Side-chain substitutions in a minibinder against a Bacteroidales DUF86 protein

The site on this DUF86 domain-containing protein from Bacteroidales posed a problem of mixed chemistry. Nonpolar side chains lay among acidic and basic ones on a largely helical surface, so a binder had to cover greasy patches while accommodating the charges beside them. All structures and outcomes described here were computed, and none was measured in an experiment.

Target sequence: MFDKDIALDSLLNIESALNLIIERAAVANTPDDFLCSPDGMLHLDAICMNLIALGEAVKGLDKITKGELLVRYPEIYWSGVMKMRDKIAHHYFEMDAEVVYKTLKEDIPMMLPVIHRIMKDINSL

Starting binder sequence: GKKERKKRLFMLLVNMFQTALDLYSAGKYEDAFAVALEAFEIVSEDIANDDGDEDTKDETMNLIIFLILLARMLRRLTPTLEKEAQ

The two are predicted to dock like this:
């Protein structure tokens, strides 16, 4: 199958990234909270870096687990998470933050409980 | 390996950007600029020394995106520092 210790380390990195993204996104209630001030735009830049890091971490977990783990948790669109760099480059650098905002408020919060469930399940494998 | 080094550099740069943002939020604009500039110089050197290896293409692209984000942070901080120097 796959190395459980390496997969768990990867899951811990993903959990840490999710917690930071959620914390930083909590300051914004609309996309304009990011776009209408220098402070907001710096926060959005940091969040984008974290989103790219999250996508890379999920790609790494999928490779470590040989594509056999994440498919068991279809409530998350893992392929979309893994393509995060392309999503950020397309929408954020064109100054269209609405898609990034929706990702932060709608998709990211759903990932955290699923990651926690994977971490619990992997200890029983 | 070269791929693993670029991945470690990527995570270092994410952490340095977060540190710069925290310093900026605390009003420590010179310190924020210094951290962002150091990160910018580190990633610039790695990109300048890159040999175009296809095996590290994704890692290098991530670093290029971070270079762009660091440049944007430095540009945003420059007017603030100029005002404080007056």
């Amino acid at each position: 199958m796959f190395d459980k210790d390496i997969a768990l380390d990867s899951l811990l990195n993903i959990e840490s990234a999710l917690n930071l993204i959620i914390e930083r996104a909590a300051v914004a209630n609309t996309p304009d909270d990011f776009l209408c001030s220098p402070d907001g735009m710096l926060h959005l830049d940091a969040i984008c870096m974290n989103l790219i890091a999250l996508g890379e971490a999920v790609k790494g977990l999928d490779k470590i687990t040989k594509g056999e783990l994440l498919v068991r948790y279809p409530e998350i669109y893992w392929s979309g998470v893994m393509k995060m760099r392309d999503k950020i480059a397309h929408h954020y650098f064109e100054m269209d933050a609405e898609v990034v905002y929706k990702t932060l408020k709608e998709d990211i919060p759903m990932m955290l409980p699923v990651i926690h469930r994977i971490m619990k399940d992997i200890n029983s494998l | 390996g070269k791929k693993e080094r670029k991945k470690r550099l990527f995570m270092l740069l994410v952490n340095m950007f977060q540190t710069a943002l925290d310093l900026y939020s605390a009003g420590k604009y010179e310190d924020a600029f210094a951290v962002a500039l150091e990160a910018f110089e580190i990633v610039s050197e790695d990109i300048a020394n890159d040999d175009g290896d296809e095996d590290t293409k994704d890692e290098t692209m991530n670093l290029i995106i971070f270079l762009i984000l660091l440049a944007r942070m430095l540009r945003r901080l420059t007017p603030t520092l100029e005002k404080e120097a007056q």

The 86-residue minibinder met the target through its first and third helices. Helix 1 lay against target residues including R24, A46 and N50, helix 3 reached target R85, Y92 and F93, and both touched target L42, D45 and M49. Each round modified the parent sequence, meaning the best design up to that point, and was judged against it.

Round 1 made two substitutions in helix 1, F to Y at position 17 and Q to D at position 18, and gave a predicted gain in affinity. Binder Y17 still rested against target A46 and M49, although the contact with D45 was lost. Binder Q18 had touched target L20 and hydrogen bonded to R24 and N50. D18 left L20 but kept both polar partners, and its negative charge added a salt bridge to R24. That charge pair was a plausible source of the gain, though the round did not separate the substitutions. Both entered the parent sequence.

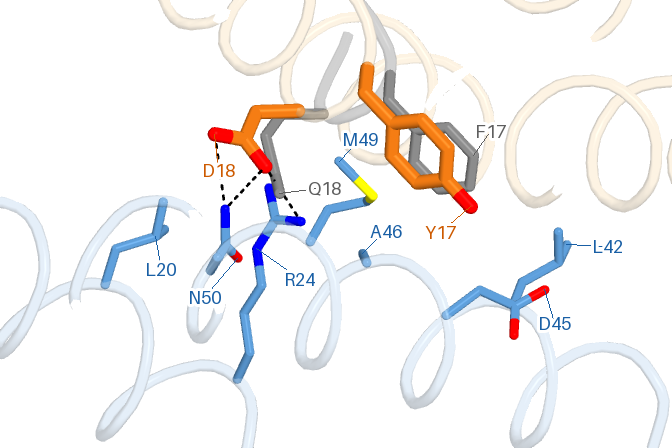
Q to D at position 18 and F to Y at position 17, with old side chains in gray, new ones in orange, and target residues including R24, A46, M49 and N50 in blue. In every panel, a dashed line is a polar contact in that particular model; the text follows the consensus of the predictions, so the two can differ.

In round 2, helix 3 received F to W at position 66 and R to M at position 76, and predicted affinity fell. Binder W66 lay against target M49 as the phenylalanine had, and M76 retained the arginine's contacts with target M41 and L42. Some packing shifted elsewhere, with binder V14 leaving target A53, but the contacts did not clearly explain the loss. Neither substitution was kept.

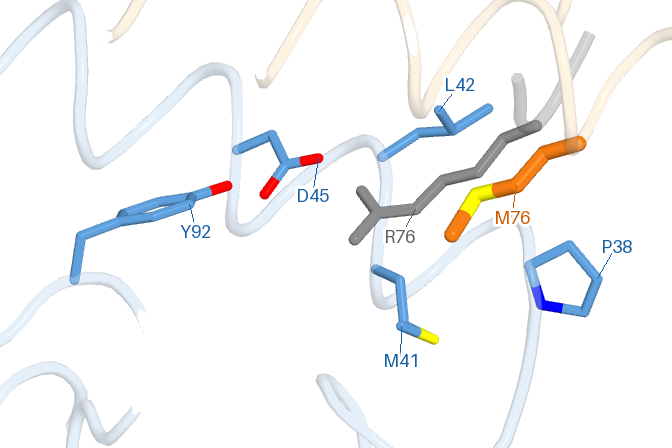
R to M at position 76, beside target P38, M41 and L42.

Round 3 combined N to M at position 62 with R to V at position 72, both in helix 3, and the variant was predicted to bind more weakly. Binder N62 had hydrogen bonded to target E56 and R85, whereas methionine offered only packing against I52 and R85. Binder R72 had formed a salt bridge with target D45 and a hydrogen bond with Y92, while the short valine found no lasting partner. Either loss of polar contacts could have contributed, and the parent sequence stood.

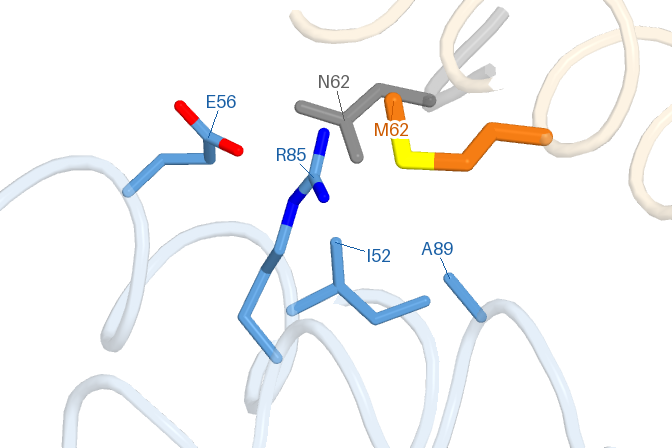
N to M at position 62, with target I52, E56 and R85.

The helix 3 substitutions of round 4, M to Q at position 61 and M to I at position 73, produced a large predicted loss. In the parent sequence, M61 lay against target R85 and M73 against target L42. The variant could not be placed reliably on the target, so its contacts were unknown. A polar amide or a branched side chain may have been a poor replacement for flexible, nonpolar methionine. Both were discarded.

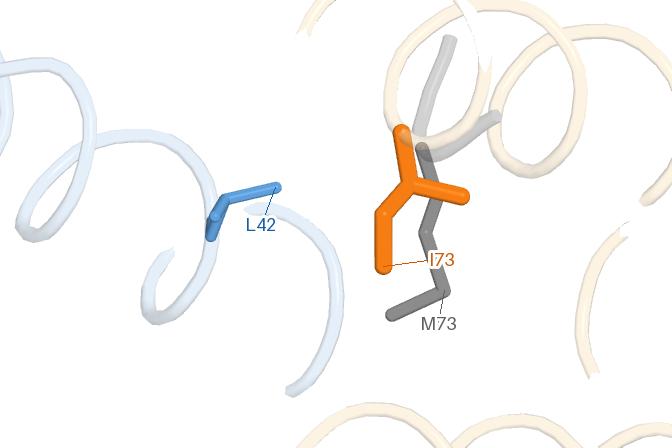
M to I at position 73, next to target L42.

Round 5 changed S to A at position 25 in helix 1 and left predicted affinity about the same. The serine had only grazed target H43, and the alanine made no persistent contact, which suggested that the hydroxyl contributed little at this edge of the interface. The parent sequence kept its serine.

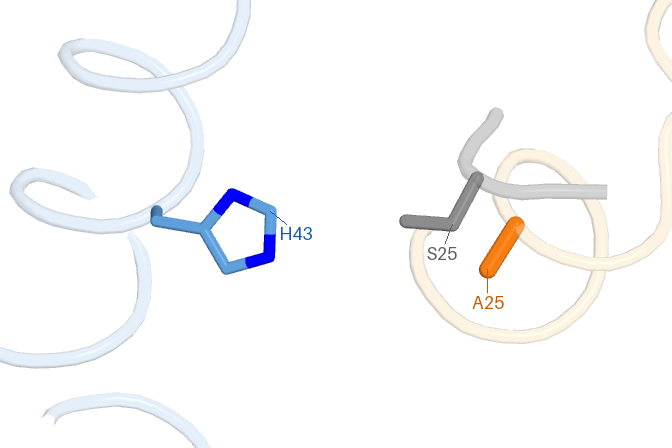
S to A at position 25, near target H43.

With R to Y at position 72 in helix 3, the round 6 variant was about as likely to bind as the parent sequence, by the model. The tyrosine gave up the salt bridge to target D45 and the hydrogen bond to Y92, and set its ring against target Y92 and F93. Aromatic packing may have compensated for the lost polar contacts, something the valine of round 3 had not offered. The substitution was not carried forward.

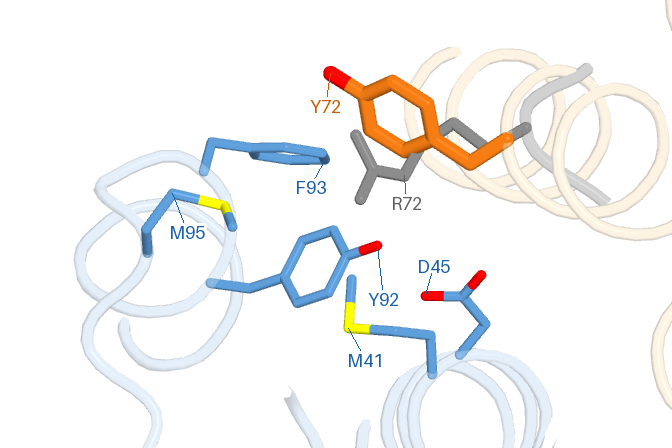
R to Y at position 72, with target D45, Y92 and F93.

Round 7 introduced D to S at position 18 in helix 1, and the result was a predicted loss. Serine still hydrogen bonded to target R24, but it was uncharged and shorter, and both the salt bridge and the hydrogen bond to target N50 disappeared. As a lone substitution, it supported the inference that the carboxylate was useful in its own right. Binder D18 was retained.

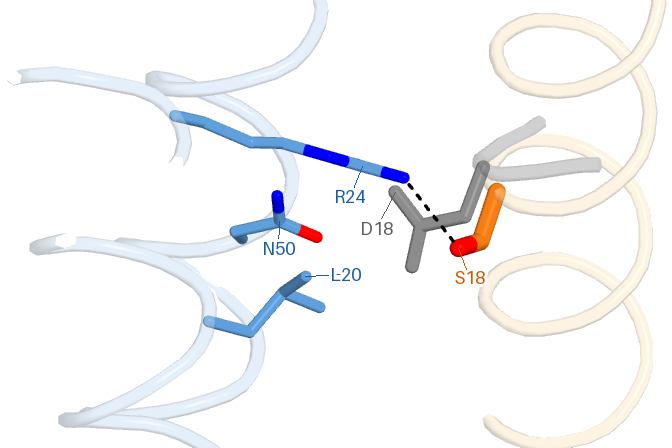
D to S at position 18, with target L20, R24 and N50.

In round 8, F to W at position 66 was made alone in helix 3, and predicted affinity fell sharply. Binder F66 had rested on target M49, but no dependable arrangement of the complex emerged with tryptophan. The larger ring may have crowded the interface or the binder's own helices. Why the same substitution cost less alongside methionine at position 76 in round 2 remained unexplained. The parent sequence was unchanged.

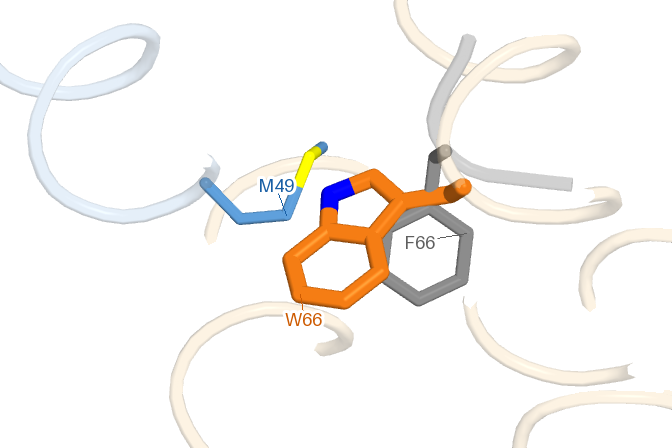
F to W at position 66, beside target M49.

Round 9 changed L to Y at position 69 in helix 3, and the variant was predicted to bind far more tightly. The leucine had touched target M49 and Y92. The tyrosine kept M49 and reached target D45 and M95 in place of Y92, while binder R72 lost its hydrogen bond to target Y92. A longer aromatic side chain with a polar tip probably suited this patch, where methionines bordered a carboxylate. Y69 became part of the parent sequence.

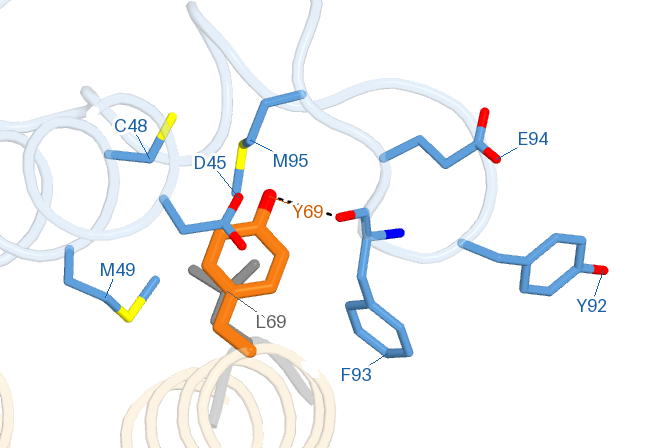
L to Y at position 69, among target D45, M49, Y92 and M95.

Round 10 paired D to R at position 18 in helix 1 with I to A at position 68 in helix 3, giving a large predicted loss. Binder R18 placed a positive charge close to target R24, where aspartate had formed a salt bridge, and lacked the hydrogen bond to target N50. Binder A68 touched target Y92 instead of F93. Charge repulsion was a likely cause and agreed with round 7, although the smaller side chain at position 68 may have added to the cost. The pair was dropped.

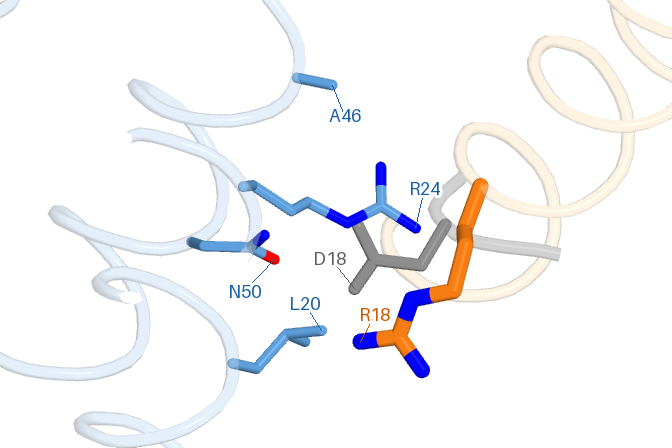
D to R at position 18, with target R24, A46 and N50.

After L to D at position 21 in helix 1 and M to L at position 61 in helix 3, the round 11 variant was much less likely to bind, by the model. Binder L21 had packed against target R24 and H43. The aspartate formed a salt bridge with R24 and a hydrogen bond with H43, but these may not have repaid the cost of removing water from a charge, particularly near the acidic binder residues D18 and D22. Meanwhile, L61 kept the methionine's contact with target R85 and lost that with F93. Either substitution could have been responsible, and neither was kept.

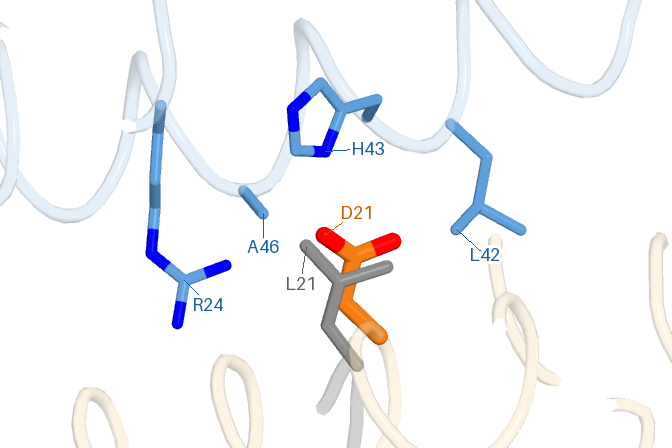
L to D at position 21, with target R24, H43 and A46.

Round 12 made D to M at position 58 and R to K at position 76, both in helix 3, and predicted affinity fell steeply. The lysine preserved the arginine's hydrogen bond to the backbone of target P38 and its contact with L42. Binder M58 merely lay against target R85, without the aspartate's salt bridge or backbone hydrogen bond, and binder M61 and I65 also lost contact with that arginine. This suggested, without isolating the effect, that D58 helped hold target R85 in place for its neighbours. The parent sequence was retained.

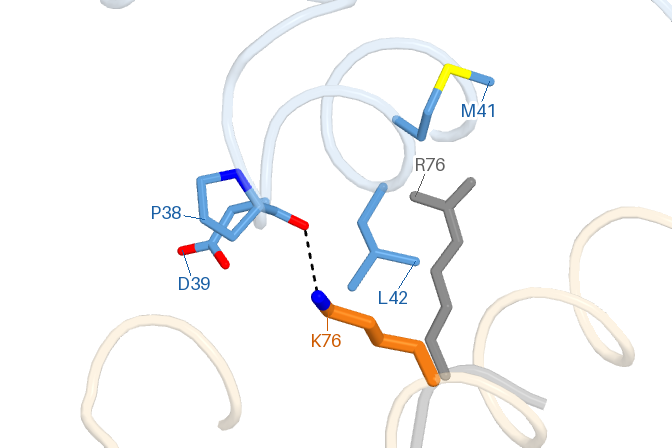
R to K at position 76, near target P38, D39 and L42.

In round 13, F to A at position 66 and R to F at position 76 were made together in helix 3, and predicted affinity rose. Binder A66 only brushed target M49, so a ring at that position appeared dispensable. Binder F76 exchanged the hydrogen bond to the backbone of target P38 for packing against that proline, and stayed in contact with L42. Elsewhere, binder V14 gained contact with target N50. Less crowding at position 66, a better nonpolar match at position 76, or both could have accounted for the gain. The two substitutions were carried forward.

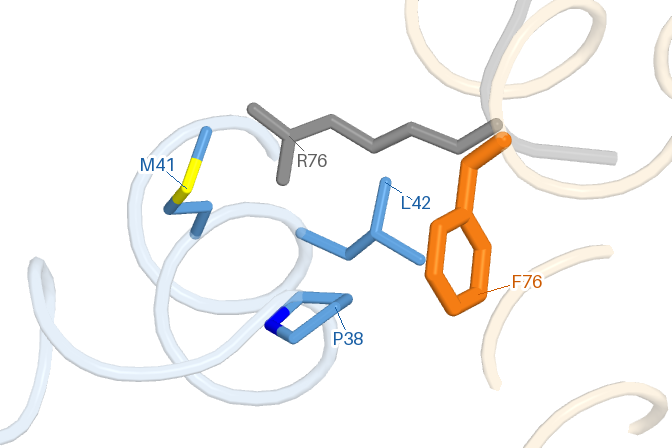
R to F at position 76, with target P38, M41 and L42.

Round 14 applied D to Q at position 18 in helix 1 and D to Q at position 58 in helix 3, and weaker binding was predicted. The glutamines still hydrogen bonded to target R24 and R85, respectively, but the salt bridges were gone, as was the bond from position 18 to target N50. Neutral amides seemed an incomplete replacement for carboxylates opposite these arginines, though the share of each position was unknown. Both aspartates stayed.

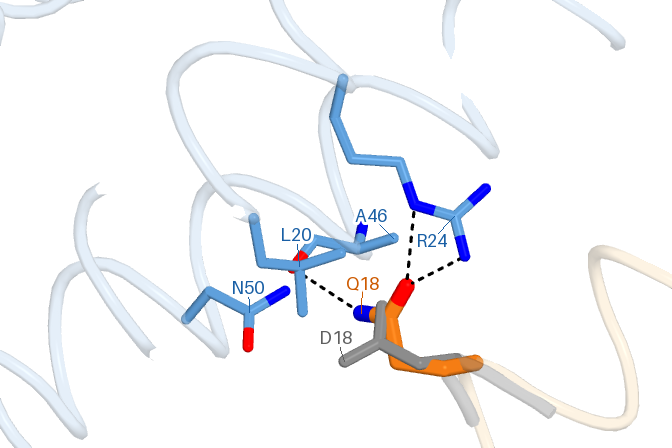
D to Q at position 18, beside target L20, R24 and N50.

The single substitution of round 15, Y to F at position 69 in helix 3, brought a predicted loss. The phenylalanine kept the tyrosine's contacts with target D45, C48 and M49 and added Y92 and F93, while binder M61 and I64 lost contact with target F93. The hydroxyl therefore appeared to matter, although no hydrogen bond to the target was identified for it. It may have positioned the ring so that neighbouring residues packed better. Y69 was kept.

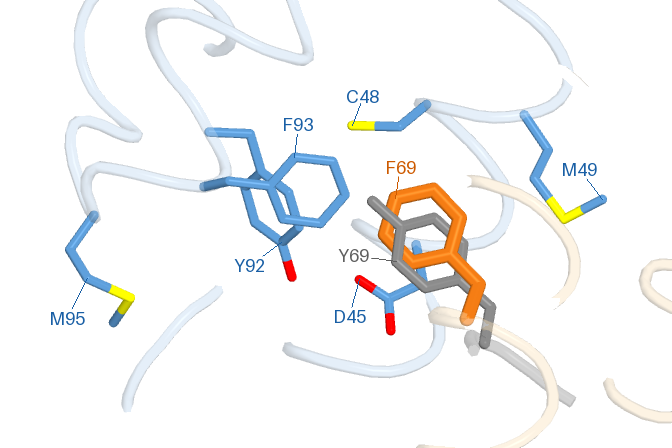
Y to F at position 69, among target D45, C48, M49, Y92 and F93.

Round 16 combined L to F at position 21 in helix 1 with Y to F at position 69 in helix 3, and the variant was less likely to bind, by the model. Binder F21 retained the leucine's contacts with target R24 and H43 and extended to L42 and A46. F69 added target Y92 to the tyrosine's partners, and binder D18 lost its backbone hydrogen bond to target R24. The broader packing at position 21 evidently did not offset the cost of F69 seen in round 15, and neither substitution was adopted.

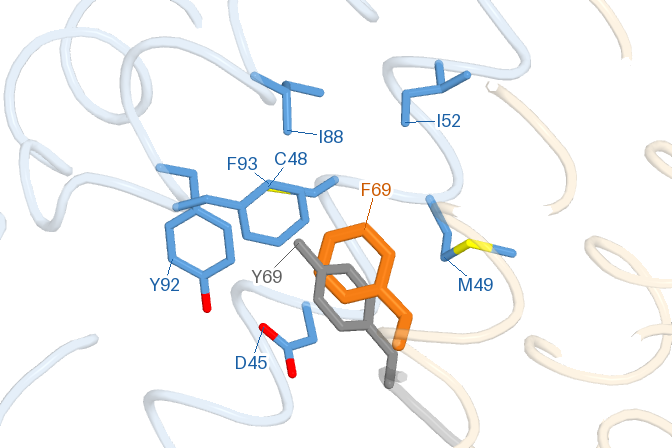
Y to F at position 69, with target D45, C48, M49, I52 and Y92.

The best design overall was the parent sequence established in round 13. It differed from the start by F to Y at position 17, Q to D at position 18, F to A at position 66, L to Y at position 69 and R to F at position 76. It was predicted to bind far more tightly than the starting design, and its interface was modelled with confidence.

Final binder sequence: GKKERKKRLFMLLVNMYDTALDLYSAGKYEDAFAVALEAFEIVSEDIANDDGDEDTKDETMNLIIALIYLARMLRFLTPTLEKEAQ

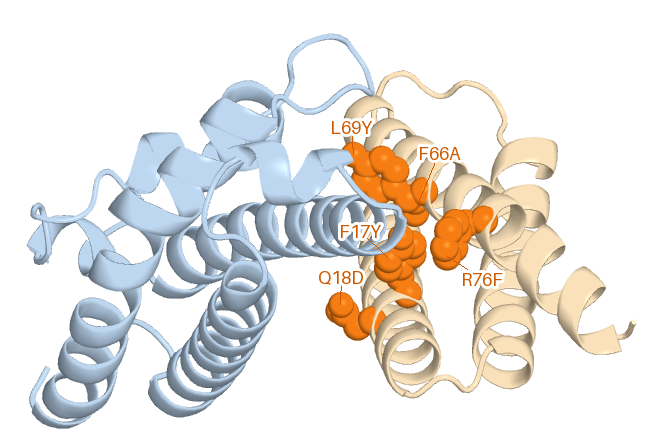
The whole final complex, with the target in pale blue, the binder in pale orange, and the side chains that differ from the start as orange spheres.

Taken together, the predictions favored a binder that covered the surface around target M49 with aromatic and nonpolar side chains and met target R24 and R85 with acids. The clearest preferences, each supported by single substitutions, were tyrosine over leucine or phenylalanine at binder position 69 and aspartate at position 18. Paired substitutions gave less direct support for aspartate at 58, methionine at 61 and 73, leucine at 21 and asparagine at 62, and for alanine at 66 together with phenylalanine at 76. Binder F10 and Y17 also covered target M49, while I64, I65 and I68 gathered around target F93. Position 25 accepted serine or alanine, and position 72 arginine or tyrosine. The predictions disfavored tryptophan at 66, along with variants that neutralized or reversed the charge at 18, removed it at 58, or introduced an acid at 21. They favored side chains whose charge, size and polarity matched the facing part of the target over those that simply touched more of it.